# Reading an antibody interface on a BolA family protein

The target, a BolA family transcriptional regulator from Gammaproteobacteria: MTDNEIIELIQAELPDARVRPDGEGCNFRIAVTSDAFVGKSLLQQHQILNRILKPALESGELHAVTYDTRTPDS

The starting design, an antibody Fv: VH: QVQLVQSGAEVKKPGSSVKVSCKASGYTSSSFVINWVRQAPGQGLEYLGIIFSFIGSANYNEKFKGRVTITADKSTSTAYMELSSLRSEDTAVYYCAREEGSTETGIRGPSVWGQGTMVTVSS VL: DVVMTQSPLSLPVTLGQPASISCRSSQSLLLSNGNAYLYWFQQRPGQSPRRLIYQGSNLDSGVPDRFSGSGSGTDFTLKISRVEAEDVGVYYCMQIVGSLRTFGQGTKLEIK

A model of the two together, with the target as the first chain:
Amino acid sequence: MTDNEIIELIQAELPDARVRPDGEGCNFRIAVTSDAFVGKSLLQQHQILNRILKPALESGELHAVTYDTRTPDS
Amino acid sequence: QVQLVQSGAEVKKPGSSVKVSCKASGYTSSSFVINWVRQAPGQGLEYLGIIFSFIGSANYNEKFKGRVTITADKSTSTAYMELSSLRSEDTAVYYCAREEGSTETGIRGPSVWGQGTMVTVSS
Amino acid sequence: DVVMTQSPLSLPVTLGQPASISCRSSQSLLLSNGNAYLYWFQQRPGQSPRRLIYQGSNLDSGVPDRFSGSGSGTDFTLKISRVEAEDVGVYYCMQIVGSLRTFGQGTKLEIK
Repeated sequence: MTDNEIIELIQAELPDARVRPDGEGCNFRIAVTSDAFVGKSLLQQHQILNRILKPALESGELHAVTYDTRTPDS
Repeated sequence: QVQLVQSGAEVKKPGSSVKVSCKASGYTSSSFVINWVRQAPGQGLEYLGIIFSFIGSANYNEKFKGRVTITADKSTSTAYMELSSLRSEDTAVYYCAREEGSTETGIRGPSVWGQGTMVTVSS
Repeated sequence: DVVMTQSPLSLPVTLGQPASISCRSSQSLLLSNGNAYLYWFQQRPGQSPRRLIYQGSNLDSGVPDRFSGSGSGTDFTLKISRVEAEDVGVYYCMQIVGSLRTFGQGTKLEIK
């Protein structure tokens, strides 16, 4: 997958998200800042992204993904 | 320069379908996000739906669910909107508009608009 | 379903005077960073819409600085500090929440 494809997937559901993918092929570290994470535990934040990226994870277009999640004020 | 060029005007009978094309040029990415909006004569803008070209999924205004199909062809950088079971109330100018995704900020909304496609539905 | 309500629907203005257009949403559009899911468009007669303001208050490139956007939560305002003849047209607010977009009804600005 490309950076722009990962950004499109996430911003389609979280239009405020600032998304910085780092990786190649199916292996990425993805930094995401969004209001959707306010009041959520780290596990809940990562679960939001897993739901959004589910099609790519199930197809194998993404395999090894690491999230760095932040709120806009952190 | 980024441009959106739409297909030409159409005259349709009630009960038929119309398919409007929207070709994007001047983009460096195969990923593009296209909104579809219509405007009946003398009236305001009405949102129809959006296509995310990479995902290939579309989301629709519930008012048009079941009559509108929005698709994209990444190889030609073209989006399509098809409206079925046409009625006289569907007479409008149909616009496509590209939405900007930002790599470092959120979405900035539709920035580049096509020229519009007049669709006239009459007996 | 976010409903967008504009007022006034018709706005006759004397040339050179200020104009103010209101937009109200049925739910909060405010982001924690002070931006908002709120956008303003201008449609001149016979033309396609043009983006003026994105994310509540950010002026788009090439838009004159006599235009400004402000607001909080559910109440937003587009202001024109001194109306010029080229400002004639219909102004729309729009929201983006998730994958949904909704326009206000439009405000027709005319020179009286």

The site comprised the target's N-terminal helix, including Glu5, Glu8, Leu9, Gln11 and Ala12, the following loop at Pro15 and Asp16, and the nearby Asp35. In the starting design, VH covered the helix and reached Pro15, while VL met Pro15, Asp16 and Asp35.

Binder residues are marked VH or VL, and residues without either mark belong to the target. Numbering runs sequentially along each chain and follows no antibody scheme. All structures and outcomes here are computed predictions, unverified by experiment. Each variant was made from, and compared with, the best design so far, called the incumbent.

## 1. VH V33L

The VH V33L variant was predicted to keep roughly the affinity of the starting design. VH Val33, in CDR-H1, rested against target Glu8, whereas the longer leucine found no lasting partner. Nearby, VH Phe54 exchanged Met1 and Leu9 for Asn4 and Glu8, and VH Ile55 reached Glu5. The gains and losses may have cancelled, and valine stayed.

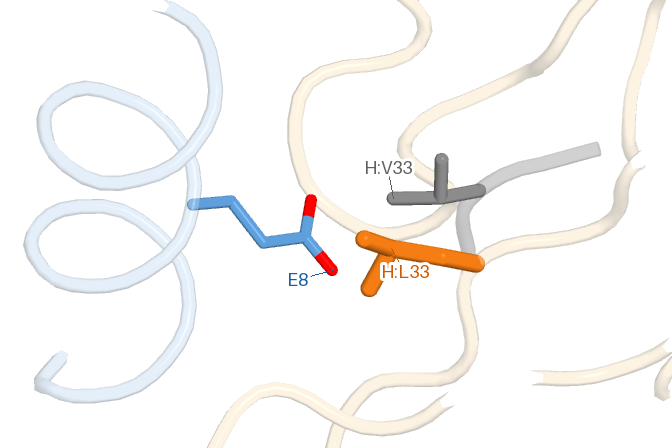
VH V33L beside target Glu8, with the old side chain in gray, the new one in orange and the target in blue. Throughout, dashed lines are the polar contacts of just the one model drawn; the discussion ignores those that don't recur across predictions.

## 2. VL I96E

With VL I96E, predicted binding went down sharply. VL Ile96, in CDR-L3, had lain against the ring of target Pro15, a pairing of nonpolar surfaces. The variant could not be placed reliably on the target, so its contacts were unknown. A likely cause was the cost of stripping water from a carboxylate beside a proline, which offers no compensating charge.

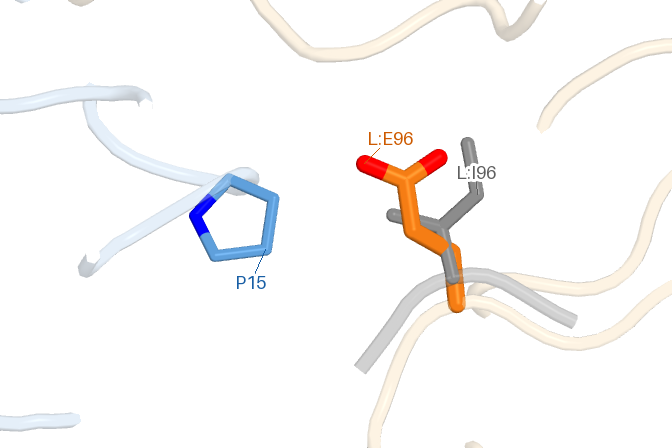
VL I96E and target Pro15, with the variant superimposed on the earlier design's pose.

## 3. VH S31K/F52I

Carrying VH S31K/F52I, the binder formed a modelled interaction far weaker than the incumbent's. VH Ser31, in CDR-H1, had hydrogen-bonded to target Glu8, and VH Phe52, in CDR-H2, had covered Glu8 and Ala12. No dependable binding geometry emerged. Lysine may have been too long to replace the serine bond, or isoleucine too small to replace the ring, but neither mutation was tested alone.

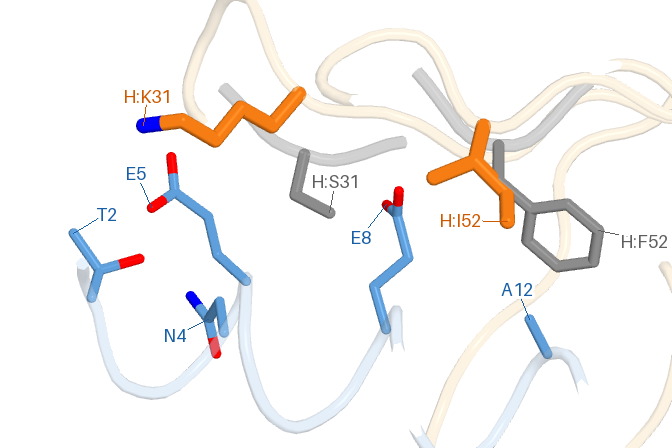
VH S31K/F52I overlaid on the earlier design's pose, with target Thr2, Asn4, Glu5, Glu8 and Ala12.

## 4. VH S102L

The VH S102L variant was predicted to lose much of its affinity. VH Ser102, in CDR-H3, had bonded to target Gln11 through its backbone. Leucine has the same backbone groups, yet the variant's placement became uncertain. A bulky nonpolar side chain may have disturbed the loop that presented those groups.

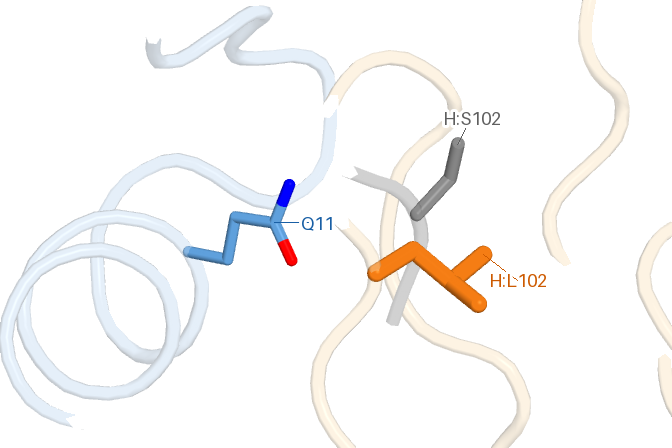
VH S102L with target Gln11.

## 5. VH S102V

With VH S102V, computed binding went down, though less than with leucine. Again the complex was too uncertain to show whether the backbone bond to target Gln11 survived. Since nonpolar residues of different sizes both fared poorly, polarity may have mattered here. The starting design remained the incumbent.

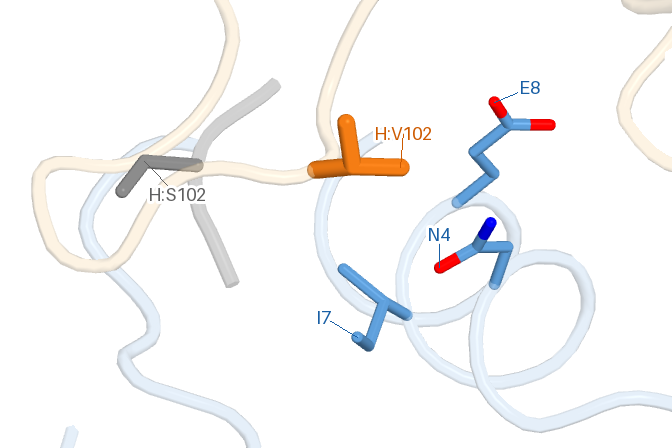
VH S102V with target Asn4, Ile7 and Glu8.

## 6. VH F54L / VL S32N

Carrying VH F54L / VL S32N, the binder was expected to hold the target far more weakly. VH Phe54, in CDR-H2, had spread across target Met1, Glu5 and Leu9, with its backbone bonded to Glu8. VL Ser32, in CDR-L1, had bonded to Asp35 through both backbone and hydroxyl. The variant gave no trustworthy arrangement. Reduced coverage of the helix, a poorer fit at Asp35, or both could have been responsible.

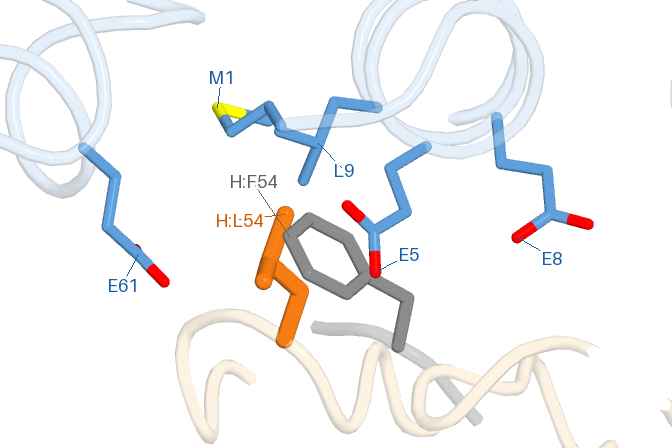
VH F54L with target Met1, Glu5, Glu8, Leu9 and Glu61.

## 7. VH I107G

The VH I107G variant was predicted to gain affinity, and it became the incumbent. VH Ile107, in CDR-H3, had leaned on target Gln11 and Pro15. Glycine gave up that packing but kept the backbone-to-backbone hydrogen bond with Pro15 and added a backbone bond to Gln11.

Elsewhere, VL Gln55 and VL Arg101 gained hydrogen bonds to the backbones of Pro15 and Ala12, respectively. VH Ile55 reached Glu61, while VH Phe52 left Glu8. Removing the side chain probably let the surrounding loops settle more favorably, a reminder that a residue in contact can also be in the way.

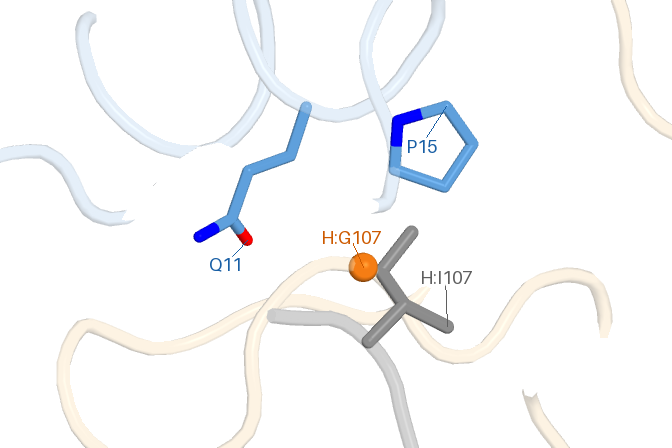
VH I107G with target Gln11 and Pro15.

## 8. VH T103K

With VH T103K, predicted binding went up, and the mutation was carried forward. In the incumbent, VH Thr103 of CDR-H3 hydrogen-bonded to the backbone of target Val19. Lysine instead lay against Ile7, and VH Ile55 picked up Met1. Lysine's long hydrocarbon stem can supply nonpolar packing, and its charge may also have suited this acidic helix, although no salt bridge appeared.

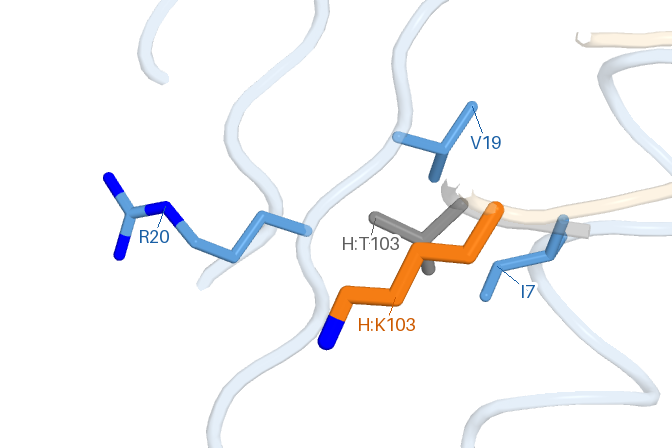
VH T103K with target Ile7, Val19 and Arg20.

## 9. VH I50L

Carrying VH I50L, the binder formed a modelled interaction that roughly matched the incumbent's. VH Ile50, in CDR-H2, only grazed target Ala12, and leucine made no persistent contact. Exchanging similar side chains at so marginal a contact apparently mattered little, and isoleucine was retained.

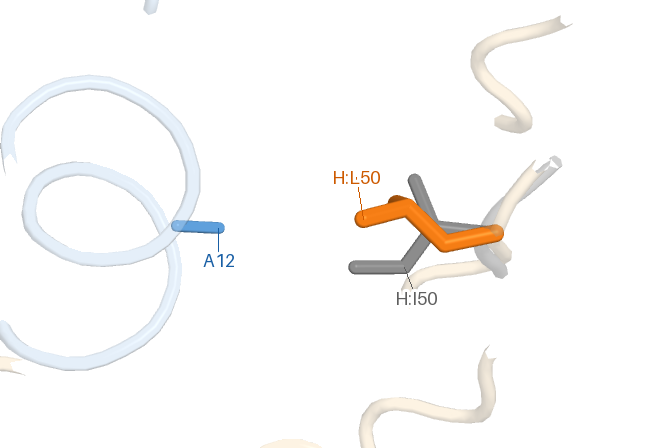
VH I50L with target Ala12.

## 10. VH F54Y

The VH F54Y variant was predicted to lose affinity. Tyrosine preserved the phenylalanine's packing against target Met1, Glu5 and Leu9 and added hydrogen bonds to the backbones of Glu5 and Leu9. VH Ile55 also gained Pro55. These contacts did not explain the loss. One possibility is that burying a hydroxyl cost more than it returned, since helical backbone groups usually have partners already.

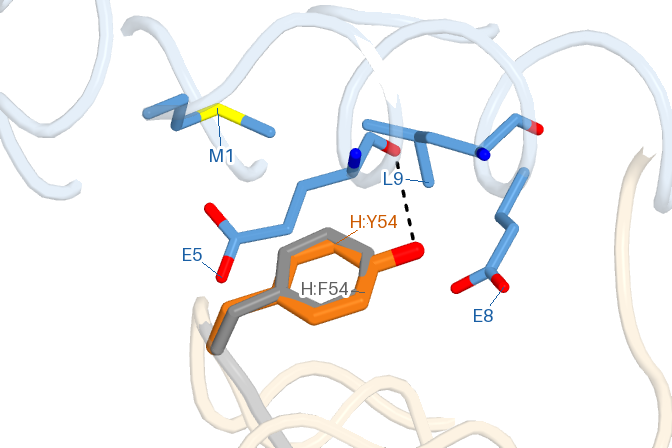
VH F54Y with target Met1, Glu5, Glu8 and Leu9.

## 11. VH I50Y

With VH I50Y, computed binding went down. The larger ring turned a glancing touch on target Ala12 into real packing, while VH Ile55 gained Pro55 and VL Ser99 gained Glu13. However, VH Val33 lost Glu8 and VH Ile55 lost Met1. Given that leucine was tolerated here, tyrosine's bulk may have shifted its neighbors away from more useful contacts.

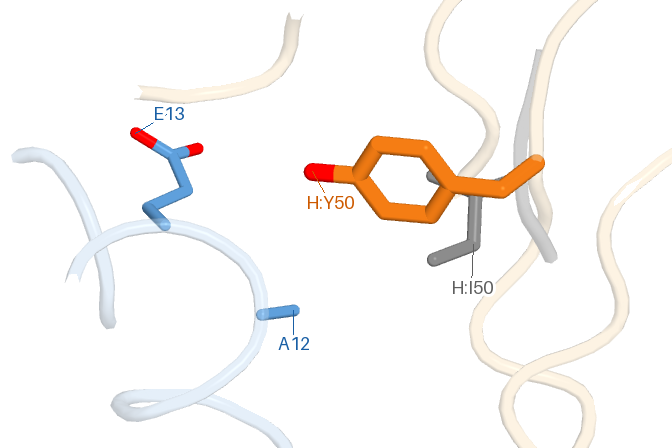
VH I50Y with target Ala12 and Glu13.

## 12. VH G101Q / VL L31F

Carrying VH G101Q / VL L31F, the binder formed a weaker predicted interaction than the incumbent. In CDR-H3, VH Gln101 pressed against target Glu8 and Gln11, which glycine had only brushed. In CDR-L1, VL Phe31 kept the leucine's contacts with Asp16 and Asp35, and VL Ser32 reached Pro72.

Meanwhile, hydrogen bonds disappeared between VH Gly107 and Gln11, VL Tyr37 and Asp16, and VL Gln55 and Pro15. Extra bulk seemed to buy packing at the expense of polar contacts, though the effect could not be assigned to either mutation.

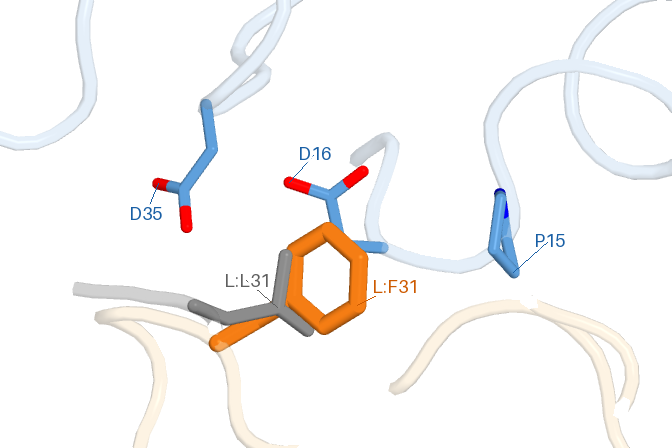
VL L31F with target Pro15, Asp16 and Asp35.

## 13. VL Q55R

The VL Q55R variant was predicted to suffer a large loss of affinity. VL Gln55, in CDR-L2, had bonded to the backbone of target Pro15, but arginine found no stable partner. The bonds from VH Gly107 to Gln11 and VL Tyr37 to Asp16 also vanished, and VL Leu31 left Asp35, although VL Ser32 gained Pro72. Despite the acidic surface nearby, arginine was probably too long to take the amide's place.

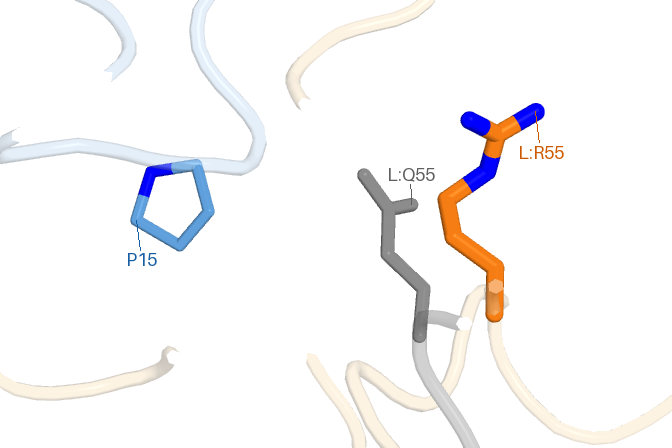
VL Q55R with target Pro15.

## 14. VH S102Q / VL S99G

With VH S102Q / VL S99G, modelled binding went up, and both mutations entered the incumbent. VH Gln102 kept the backbone bond to target Gln11. In CDR-L3, VL Gly99 lightly touched Ala12 and Glu13, where serine had skimmed only Glu13. The backbone of VH Gly101 now bonded to Glu8, and that of VH Thr105 took over from VH Gly107 at Gln11.

CDR-H3 thus appeared to fit the helix better. Glutamine's acceptance, after the losses with leucine and valine, was consistent with a polar preference at VH position 102, but the gain belonged to the pair.

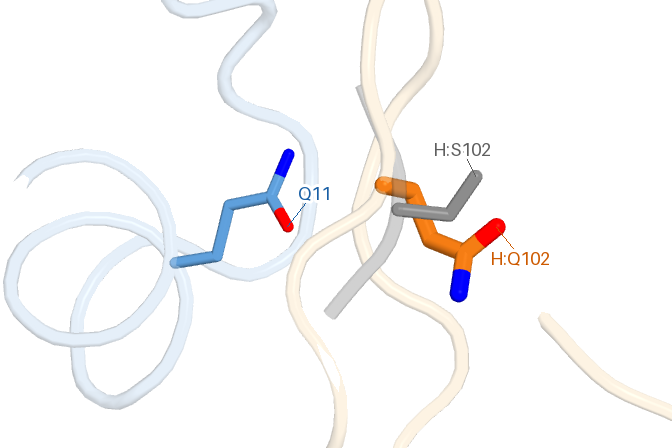
VH S102Q with target Gln11.

## 15. VL R101M

Carrying VL R101M, the binder formed a computed interaction far weaker than the incumbent's. VL Arg101, in CDR-L3, had hydrogen-bonded to the backbone of target Ala12. Methionine held no steady contact, and VH Ile55 lost Met1. Backbone carbonyls near a helix's C-terminal end are often available to donors, so the loss plausibly reflected a side chain that could no longer donate.

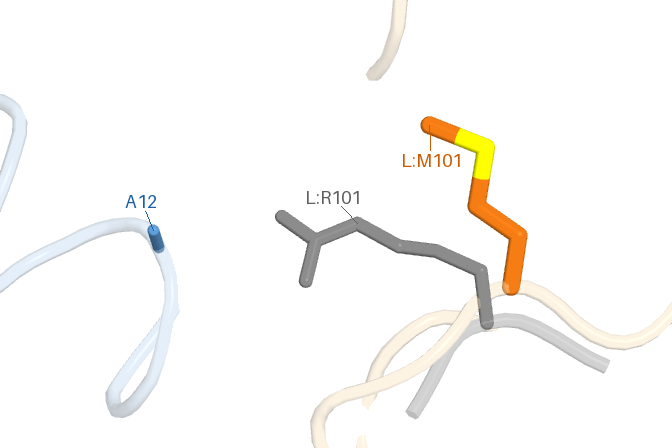
VL R101M with target Ala12.

## 16. VH E99F

The VH E99F variant was predicted to lose a great deal of affinity. VH Glu99, in CDR-H3, had scarcely reached target Glu8 and Ala12, and phenylalanine made no sustained contact. Yet VH Gly107 lost its backbone bond with Pro15, and VH Ser57 came away from Pro55. The damage was probably indirect, with glutamate supporting a loop shape that the aromatic ring disrupted.

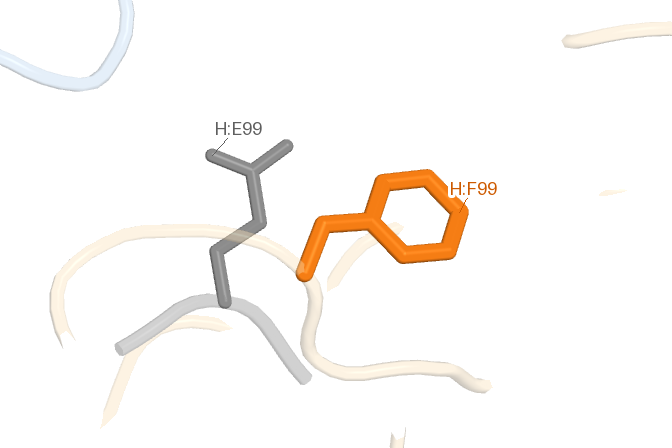
VH E99F, with the old binder superimposed on the new pose and no target residue close enough to draw.

## 17. VH E104D

With VH E104D, predicted binding stayed about level. VH Glu104, in CDR-H3, had made only faint contact with target Arg18. The shorter aspartate formed a salt bridge with Arg20, and VH Lys74 formed one with Glu5. Such pairs may return little more than it costs to separate their charges from water. The mutation was not kept.

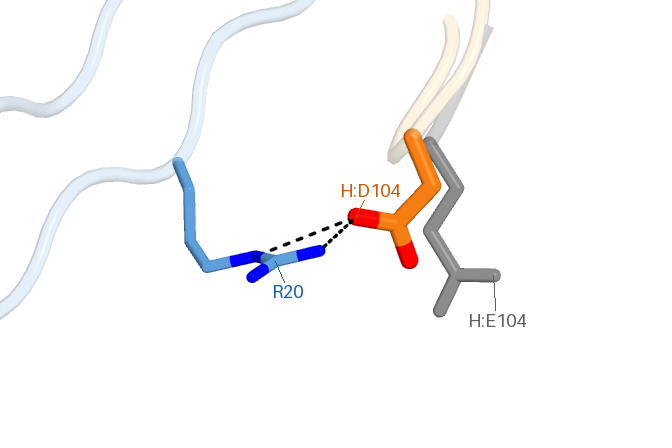
VH E104D with target Arg20.

## The resulting design

The best design overall was variant 14, carrying VH S102Q/T103K/I107G and VL S99G. It was predicted to bind far better than the start, with a confidently modelled interface.

Its sequence: VH: QVQLVQSGAEVKKPGSSVKVSCKASGYTSSSFVINWVRQAPGQGLEYLGIIFSFIGSANYNEKFKGRVTITADKSTSTAYMELSSLRSEDTAVYYCAREEGQKETGGRGPSVWGQGTMVTVSS VL: DVVMTQSPLSLPVTLGQPASISCRSSQSLLLSNGNAYLYWFQQRPGQSPRRLIYQGSNLDSGVPDRFSGSGSGTDFTLKISRVEAEDVGVYYCMQIVGGLRTFGQGTKLEIK

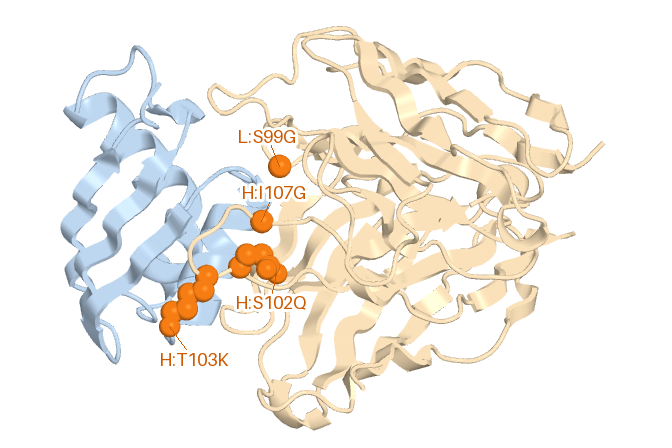
The whole final complex, with the target in pale blue, the binder in pale orange and the side chains that differ from the start as orange spheres.

## What this target wants from a binder

Around target Met1, Leu9, Ala12 and Pro55, the predictions favored a nonpolar surface, supplied by VH Phe52, VH Phe54 and VH Ile55. Along Glu8, Gln11 and Pro15, they favored a CDR-H3 able to bond through its backbone, with glycine at VH 107, a polar residue at VH 102 and lysine over threonine at VH 103. VH Glu99 appeared to support that loop.

At the helix end and the following loop, they favored the donors VL Arg101 and VL Gln55 for the backbones of Ala12 and Pro15, and nonpolar VL Ile96 against the proline ring. VL Leu31, VL Ser32 and VL Tyr37 completed the interface with packing and hydrogen bonds at Asp16 and Asp35.

The predictions disfavored charged replacements beside Pro15 at VL 55 or VL 96, removal of the donor at VL 101, leucine or valine at VH 102, aromatic bulk at VH 50 or VH 99, and a hydroxyl on VH Phe54. Added contacts alone were a poor guide, and preserving the fit of the backbone hydrogen bonds appeared to matter more.